# Side-chain substitutions in a minibinder against an Imm33 domain protein

Target, an immunity protein Imm33 domain-containing protein from Bacteroidota: MSKKDFVNNLNTAVFTTKYILNKNSPILYVYHYEEDGAWEFSGMETDINEDDYRVLSLEEIINIDSSVLKIISMEMGYYAKRESREAEWIINKILY

Starting minibinder, 89 residues: MSPVLEKSLQRLINLLGDLVSEDAANRDTGEFASRTGVLRSFIGQTMQFVRNAGATREMQEQIIAALREAAKLDPATREEAEEAIRELQ

## The site

Target strand residues Ala13, Phe15, Tyr53 and Val55 form a largely hydrophobic surface, accompanied by acidic Glu35 and Asp36 in a loop and Glu50 in a helix. The binder meets this site with helices 1 and 2.

All structures and binding changes here come from computational prediction, not from experiment. Each mutant is compared with the parent, the best design up to that point.

## Phenylalanine 42 to leucine

Predicted binding is much stronger with phenylalanine 42 changed to leucine. The original ring, on helix 2, rests against target Ala13, Phe15 and Val55, whereas leucine touches only Phe15. Fewer contacts do not explain a gain, but the smaller side chain may let the helix settle more comfortably. This mutant becomes the parent.

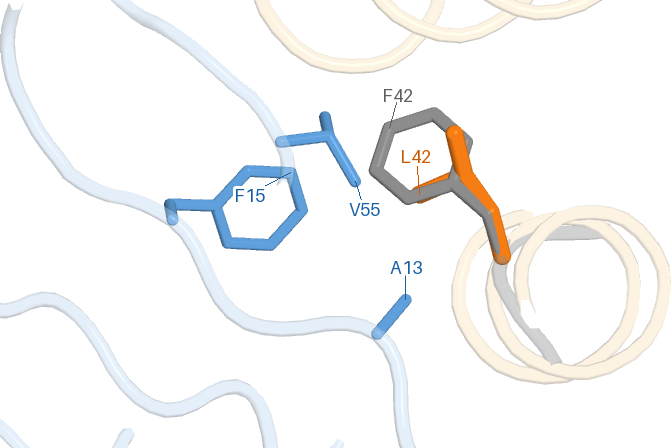
Phenylalanine 42 to leucine beside target Ala13, Phe15 and Val55, with the old side chain gray, the new one orange and target residues blue. Throughout, dashed lines are the polar contacts of just the one model drawn; the description keeps to bonds found in a majority of the models.

## Phenylalanine 32 to tyrosine

Changing phenylalanine 32 to tyrosine is predicted to be neutral. Neither ring at this helix 2 position holds a contact with the target, so the added hydroxyl has no evident partner there. The parent is kept.

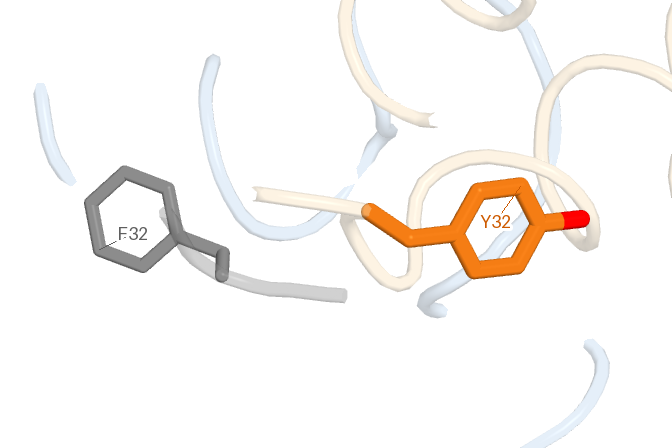
Phenylalanine 32 to tyrosine, with the old binder overlaid on the new pose and no target residue near enough to draw.

## Glycine 37 to serine and serine 41 to asparagine

Together, glycine 37 to serine and serine 41 to asparagine are expected to reduce affinity greatly. Both new helix 2 residues hydrogen-bond to target Asn11, but position 41 gives up its packing against target Thr12 and Ala13 and its hydrogen bond to the Ala13 backbone. That loss is a plausible cause, although the two substitutions cannot be separated. Neither is retained.

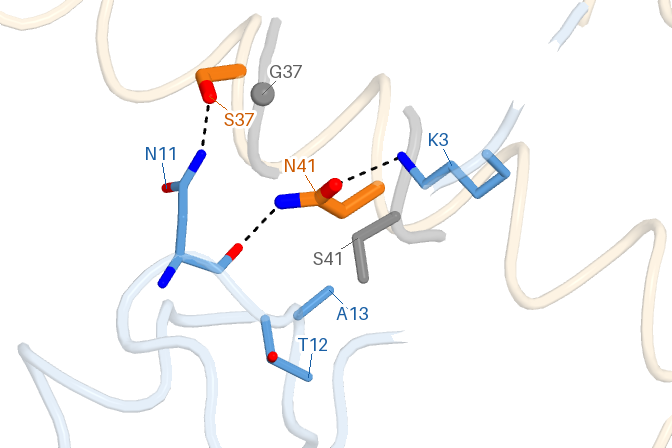
Glycine 37 to serine and serine 41 to asparagine, near target Asn11, Thr12 and Ala13.

## Glycine 37 to alanine

The glycine 37 to alanine mutant scores above the parent. Glycine only grazes target Asn11, while alanine's methyl group lies against it. Alanine also favors helix formation, which may contribute. The substitution is carried forward.

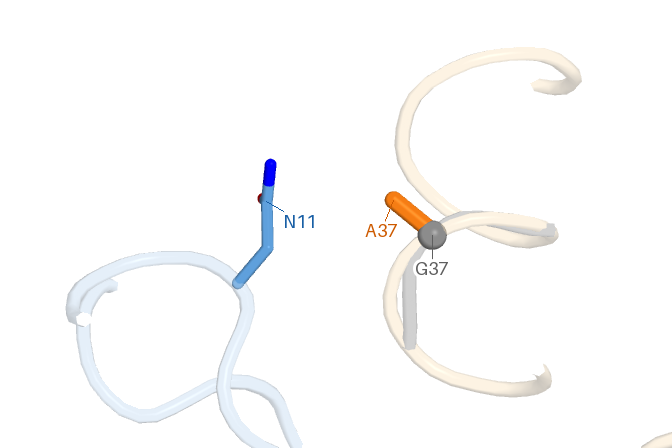
Glycine 37 to alanine beside target Asn11.

## Asparagine 52 to methionine

Changing asparagine 52 to methionine is predicted to be strongly deleterious. The amide on helix 2 hydrogen-bonds to the backbone of target Glu35. Methionine still touches that residue but has no side-chain donor, suggesting that packing cannot replace the polar bond. Asparagine stays.

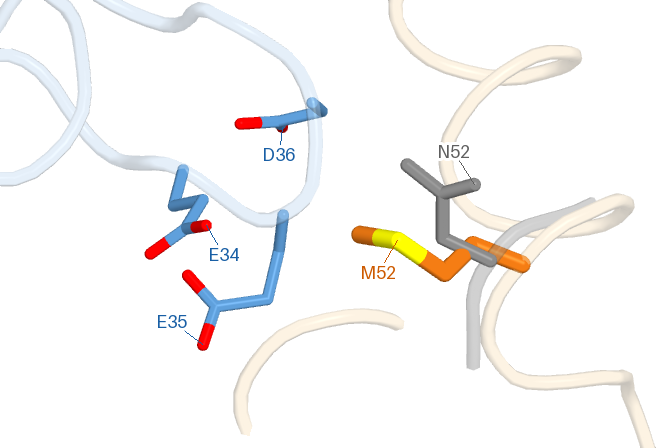
Asparagine 52 to methionine beside target Glu34, Glu35 and Asp36.

## Alanine 37 to isoleucine

Alanine 37 to isoleucine is predicted to weaken binding. Both side chains meet target Asn11, but binder Arg11 loses its salt bridge to target Glu50. The bulky, branched residue may shift the binder where a methyl group fits easily. The parent keeps alanine.

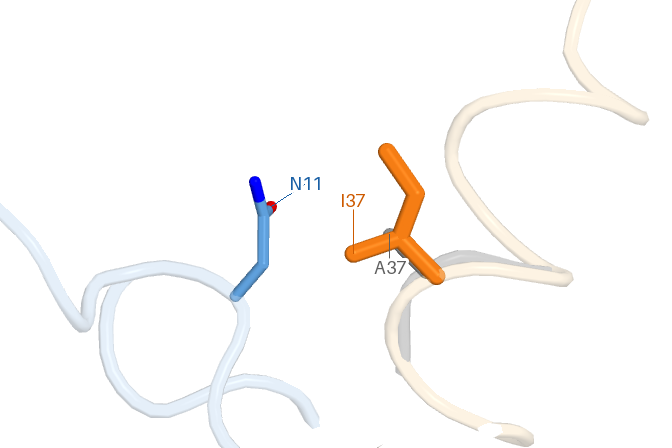
Alanine 37 to isoleucine beside target Asn11.

## Leucine 15 to tryptophan

The leucine 15 to tryptophan mutant scores far below the parent. From helix 1, leucine nestles against target Phe15, Tyr53 and Val55. Tryptophan also reaches target Arg54, but binder Lys7 and Arg11 lose their salt bridges to target Glu50. The large indole may push the helix out of position, and it is not retained.

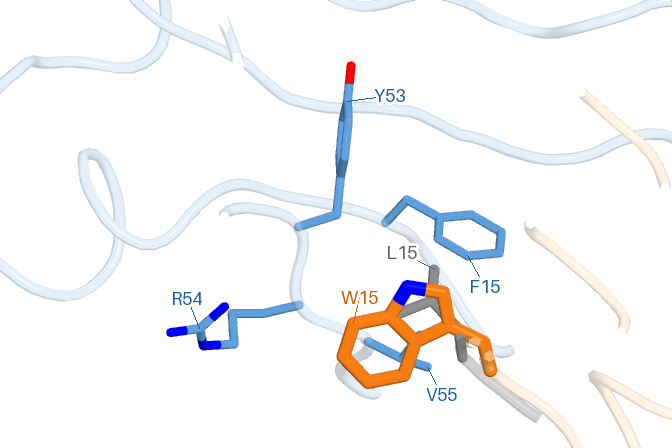
Leucine 15 to tryptophan among target Phe15, Tyr53, Arg54 and Val55.

## Serine 8 to arginine

Changing serine 8 to arginine is expected to enhance affinity. Serine, on helix 1, makes no lasting contact. Arginine lies against target Tyr33 and forms salt bridges with Glu35 and Asp36, so its length and positive charge appear well matched to the acidic loop. Binder Val4 also gains contact with target Tyr96. This mutant is the new parent.

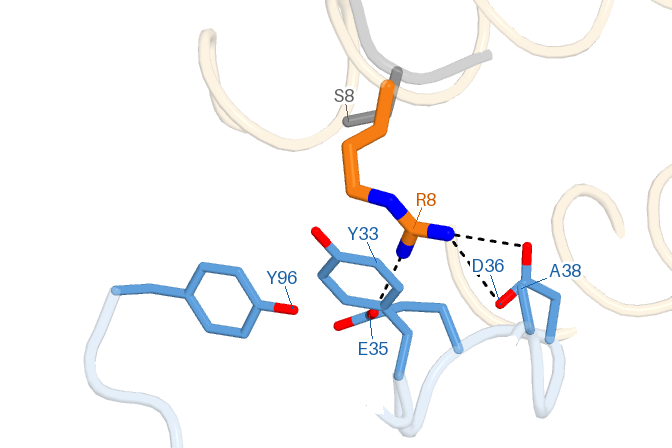
Serine 8 to arginine near target Tyr33, Glu35, Asp36 and Tyr96.

## Leucine 15 to tyrosine and glutamine 48 to arginine

Predicted binding is weaker when leucine 15 to tyrosine is combined with glutamine 48 to arginine. Tyrosine keeps leucine's partners and adds a hydrogen bond to the backbone of target Tyr53, while position 48, on helix 2, stays against target Asp36. These contacts do not account for the decline. The parent is unchanged.

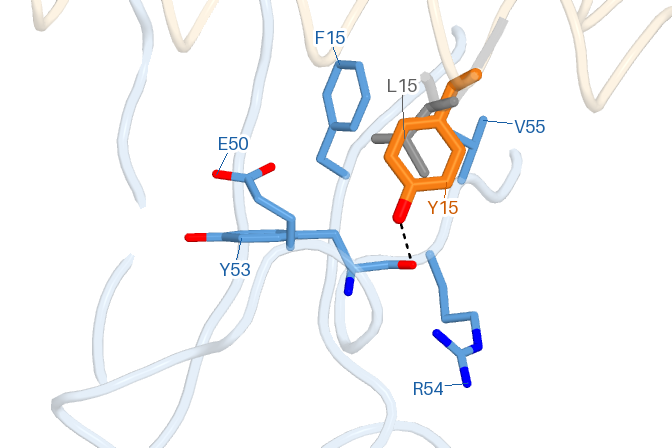
Leucine 15 to tyrosine near target Phe15, Tyr53, Arg54 and Val55.

## Leucine 12 to alanine and serine 21 to alanine

Pairing leucine 12 to alanine with serine 21 to alanine is predicted to be beneficial. Both lie on helix 1. Position 12 still touches target Phe15, position 21 has no stable target contact before or after, and binder Leu19 gains contact with target Val55. Less crowding or a steadier helix could be responsible, and neither substitution can be credited alone. Both are carried forward.

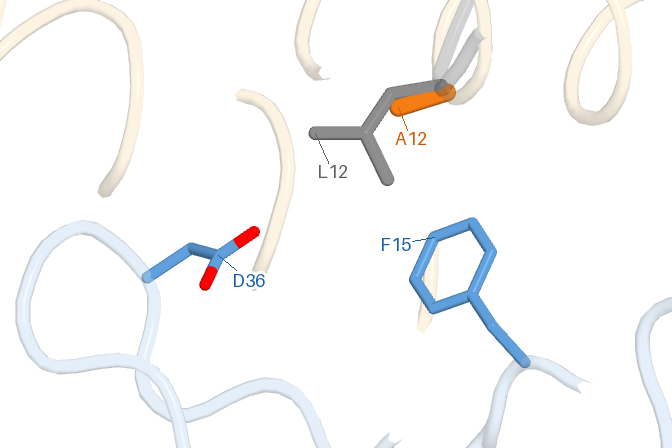
Leucine 12 to alanine near target Phe15 and Asp36.

## Leucine 19 to glutamate

The leucine 19 to glutamate mutant scores about level with the parent. This helix 1 position nearly loses touch with target Val55. However, binder Leu42 now reaches Val55, and binder Arg35 bonds to its backbone and forms a salt bridge with target Glu60. These gains may offset the loss. Leucine stays.

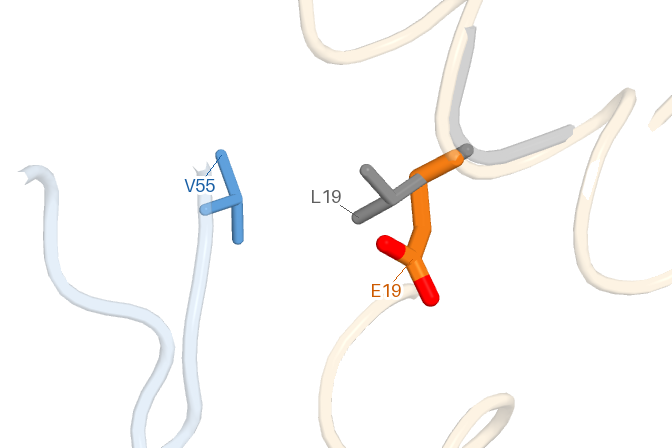
Leucine 19 to glutamate beside target Val55.

## Glutamine 48 to arginine

Alone, glutamine 48 to arginine is predicted to be neutral. Either residue rests against target Asp36, and arginine forms no salt bridge. This points to tyrosine 15 as the likely liability in the earlier pair, although the parent has since changed. Glutamine is kept.

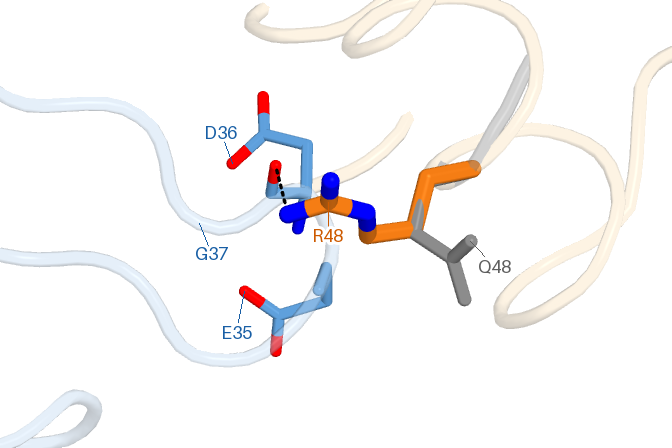
Glutamine 48 to arginine beside target Glu35, Asp36 and Gly37.

## Valine 38 to lysine

Valine 38 to lysine is expected to leave affinity about the same. Valine, on helix 2, touches target Asn11, Ala13 and Ser57. Lysine trades Asn11 for target Val55 and Leu56 and a salt bridge to Glu60, while binder Leu19 loses its Val55 contact. The exchange appears even, and the parent stands.

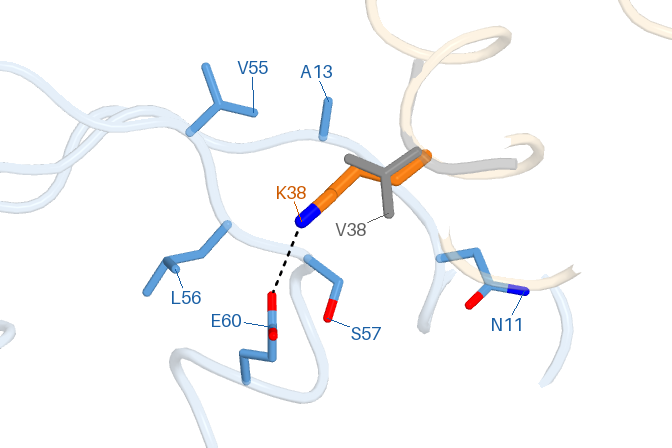
Valine 38 to lysine near target Ala13, Val55, Leu56, Ser57 and Glu60.

## Glutamine 45 to lysine

Predicted binding is essentially unchanged by glutamine 45 to lysine. This helix 2 position remains against target Ala38 but loses its hydrogen bond to the Ala13 backbone. That bond seems dispensable, perhaps because binder Ser41 also holds target Ala13. The parent retains glutamine.

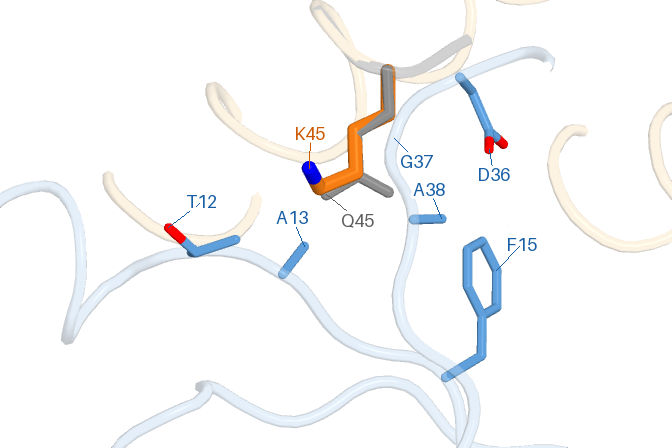
Glutamine 45 to lysine near target Ala13, Phe15, Asp36 and Ala38.

## Arginine 11 to leucine

Changing arginine 11 to leucine is predicted to be neutral. Arginine, on helix 1, forms a salt bridge with target Glu50 and both packs against and hydrogen-bonds to Tyr53. Leucine preserves only the packing, which apparently suffices. Loss of this bridge in earlier mutants may therefore have been a symptom of poor fit. Arginine stays.

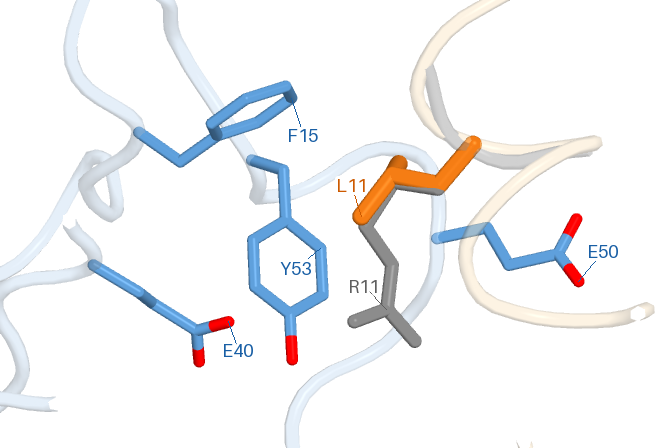
Arginine 11 to leucine near target Phe15, Glu40, Glu50 and Tyr53.

## Leucine 19 to valine and valine 38 to tyrosine

Combining leucine 19 to valine with valine 38 to tyrosine is predicted to weaken binding sharply. The shorter residue at 19 no longer reaches target Val55. Tyrosine touches target Leu56 in place of Asn11, Ala13 and Ser57, and binder Ala37 parts from Asn11. Packing suffers on both helices, so either substitution could contribute. Neither is kept.

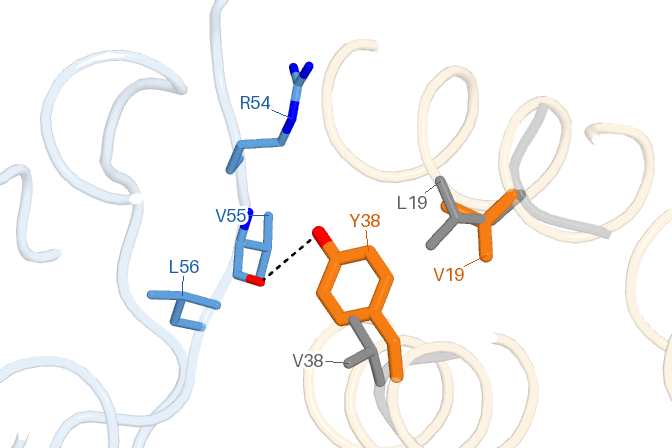
Leucine 19 to valine and valine 38 to tyrosine near target Arg54, Val55 and Leu56, with the old binder overlaid on the new pose.

## The resulting design

The highest-ranked sequence: MSPVLEKRLQRAINLLGDLVAEDAANRDTGEFASRTAVLRSLIGQTMQFVRNAGATREMQEQIIAALREAAKLDPATREEAEEAIRELQ

It carries serine 8 to arginine, leucine 12 to alanine, serine 21 to alanine, glycine 37 to alanine and phenylalanine 42 to leucine. It scores far above the start, and its interface is predicted with confidence.

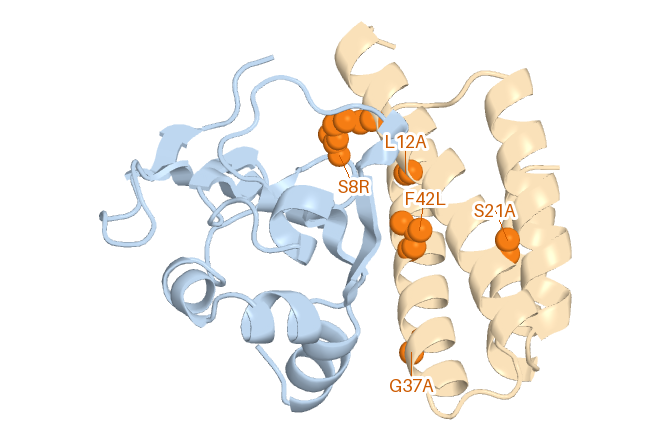
The final complex, with the target pale blue, the binder pale orange and side chains that differ from the start as orange spheres.

## What this target wants from a binder

Around target Phe15, the predictions favor modest aliphatic side chains: leucine at binder positions 15 and 42, and alanine at 12, tested only alongside alanine at 21. Against target Asn11, they prefer alanine at binder position 37 to glycine or isoleucine.

At the target's Glu35 and Asp36 loop, they favor a long, positive arginine at binder position 8 and a hydrogen-bonding asparagine at 52. Binder Ser41, bonded to the target Ala13 backbone, also looks worth preserving, though that evidence comes from a double mutant.

Binder positions 11, 19, 32, 38, 45 and 48 each tolerate the single substitution tried, so extra positive charge is not automatically rewarded. The predictions argue against aromatic residues at 15 and 42, branched bulk at 37, losing the hydrogen bond at 52, and pairing valine at 19 with tyrosine at 38.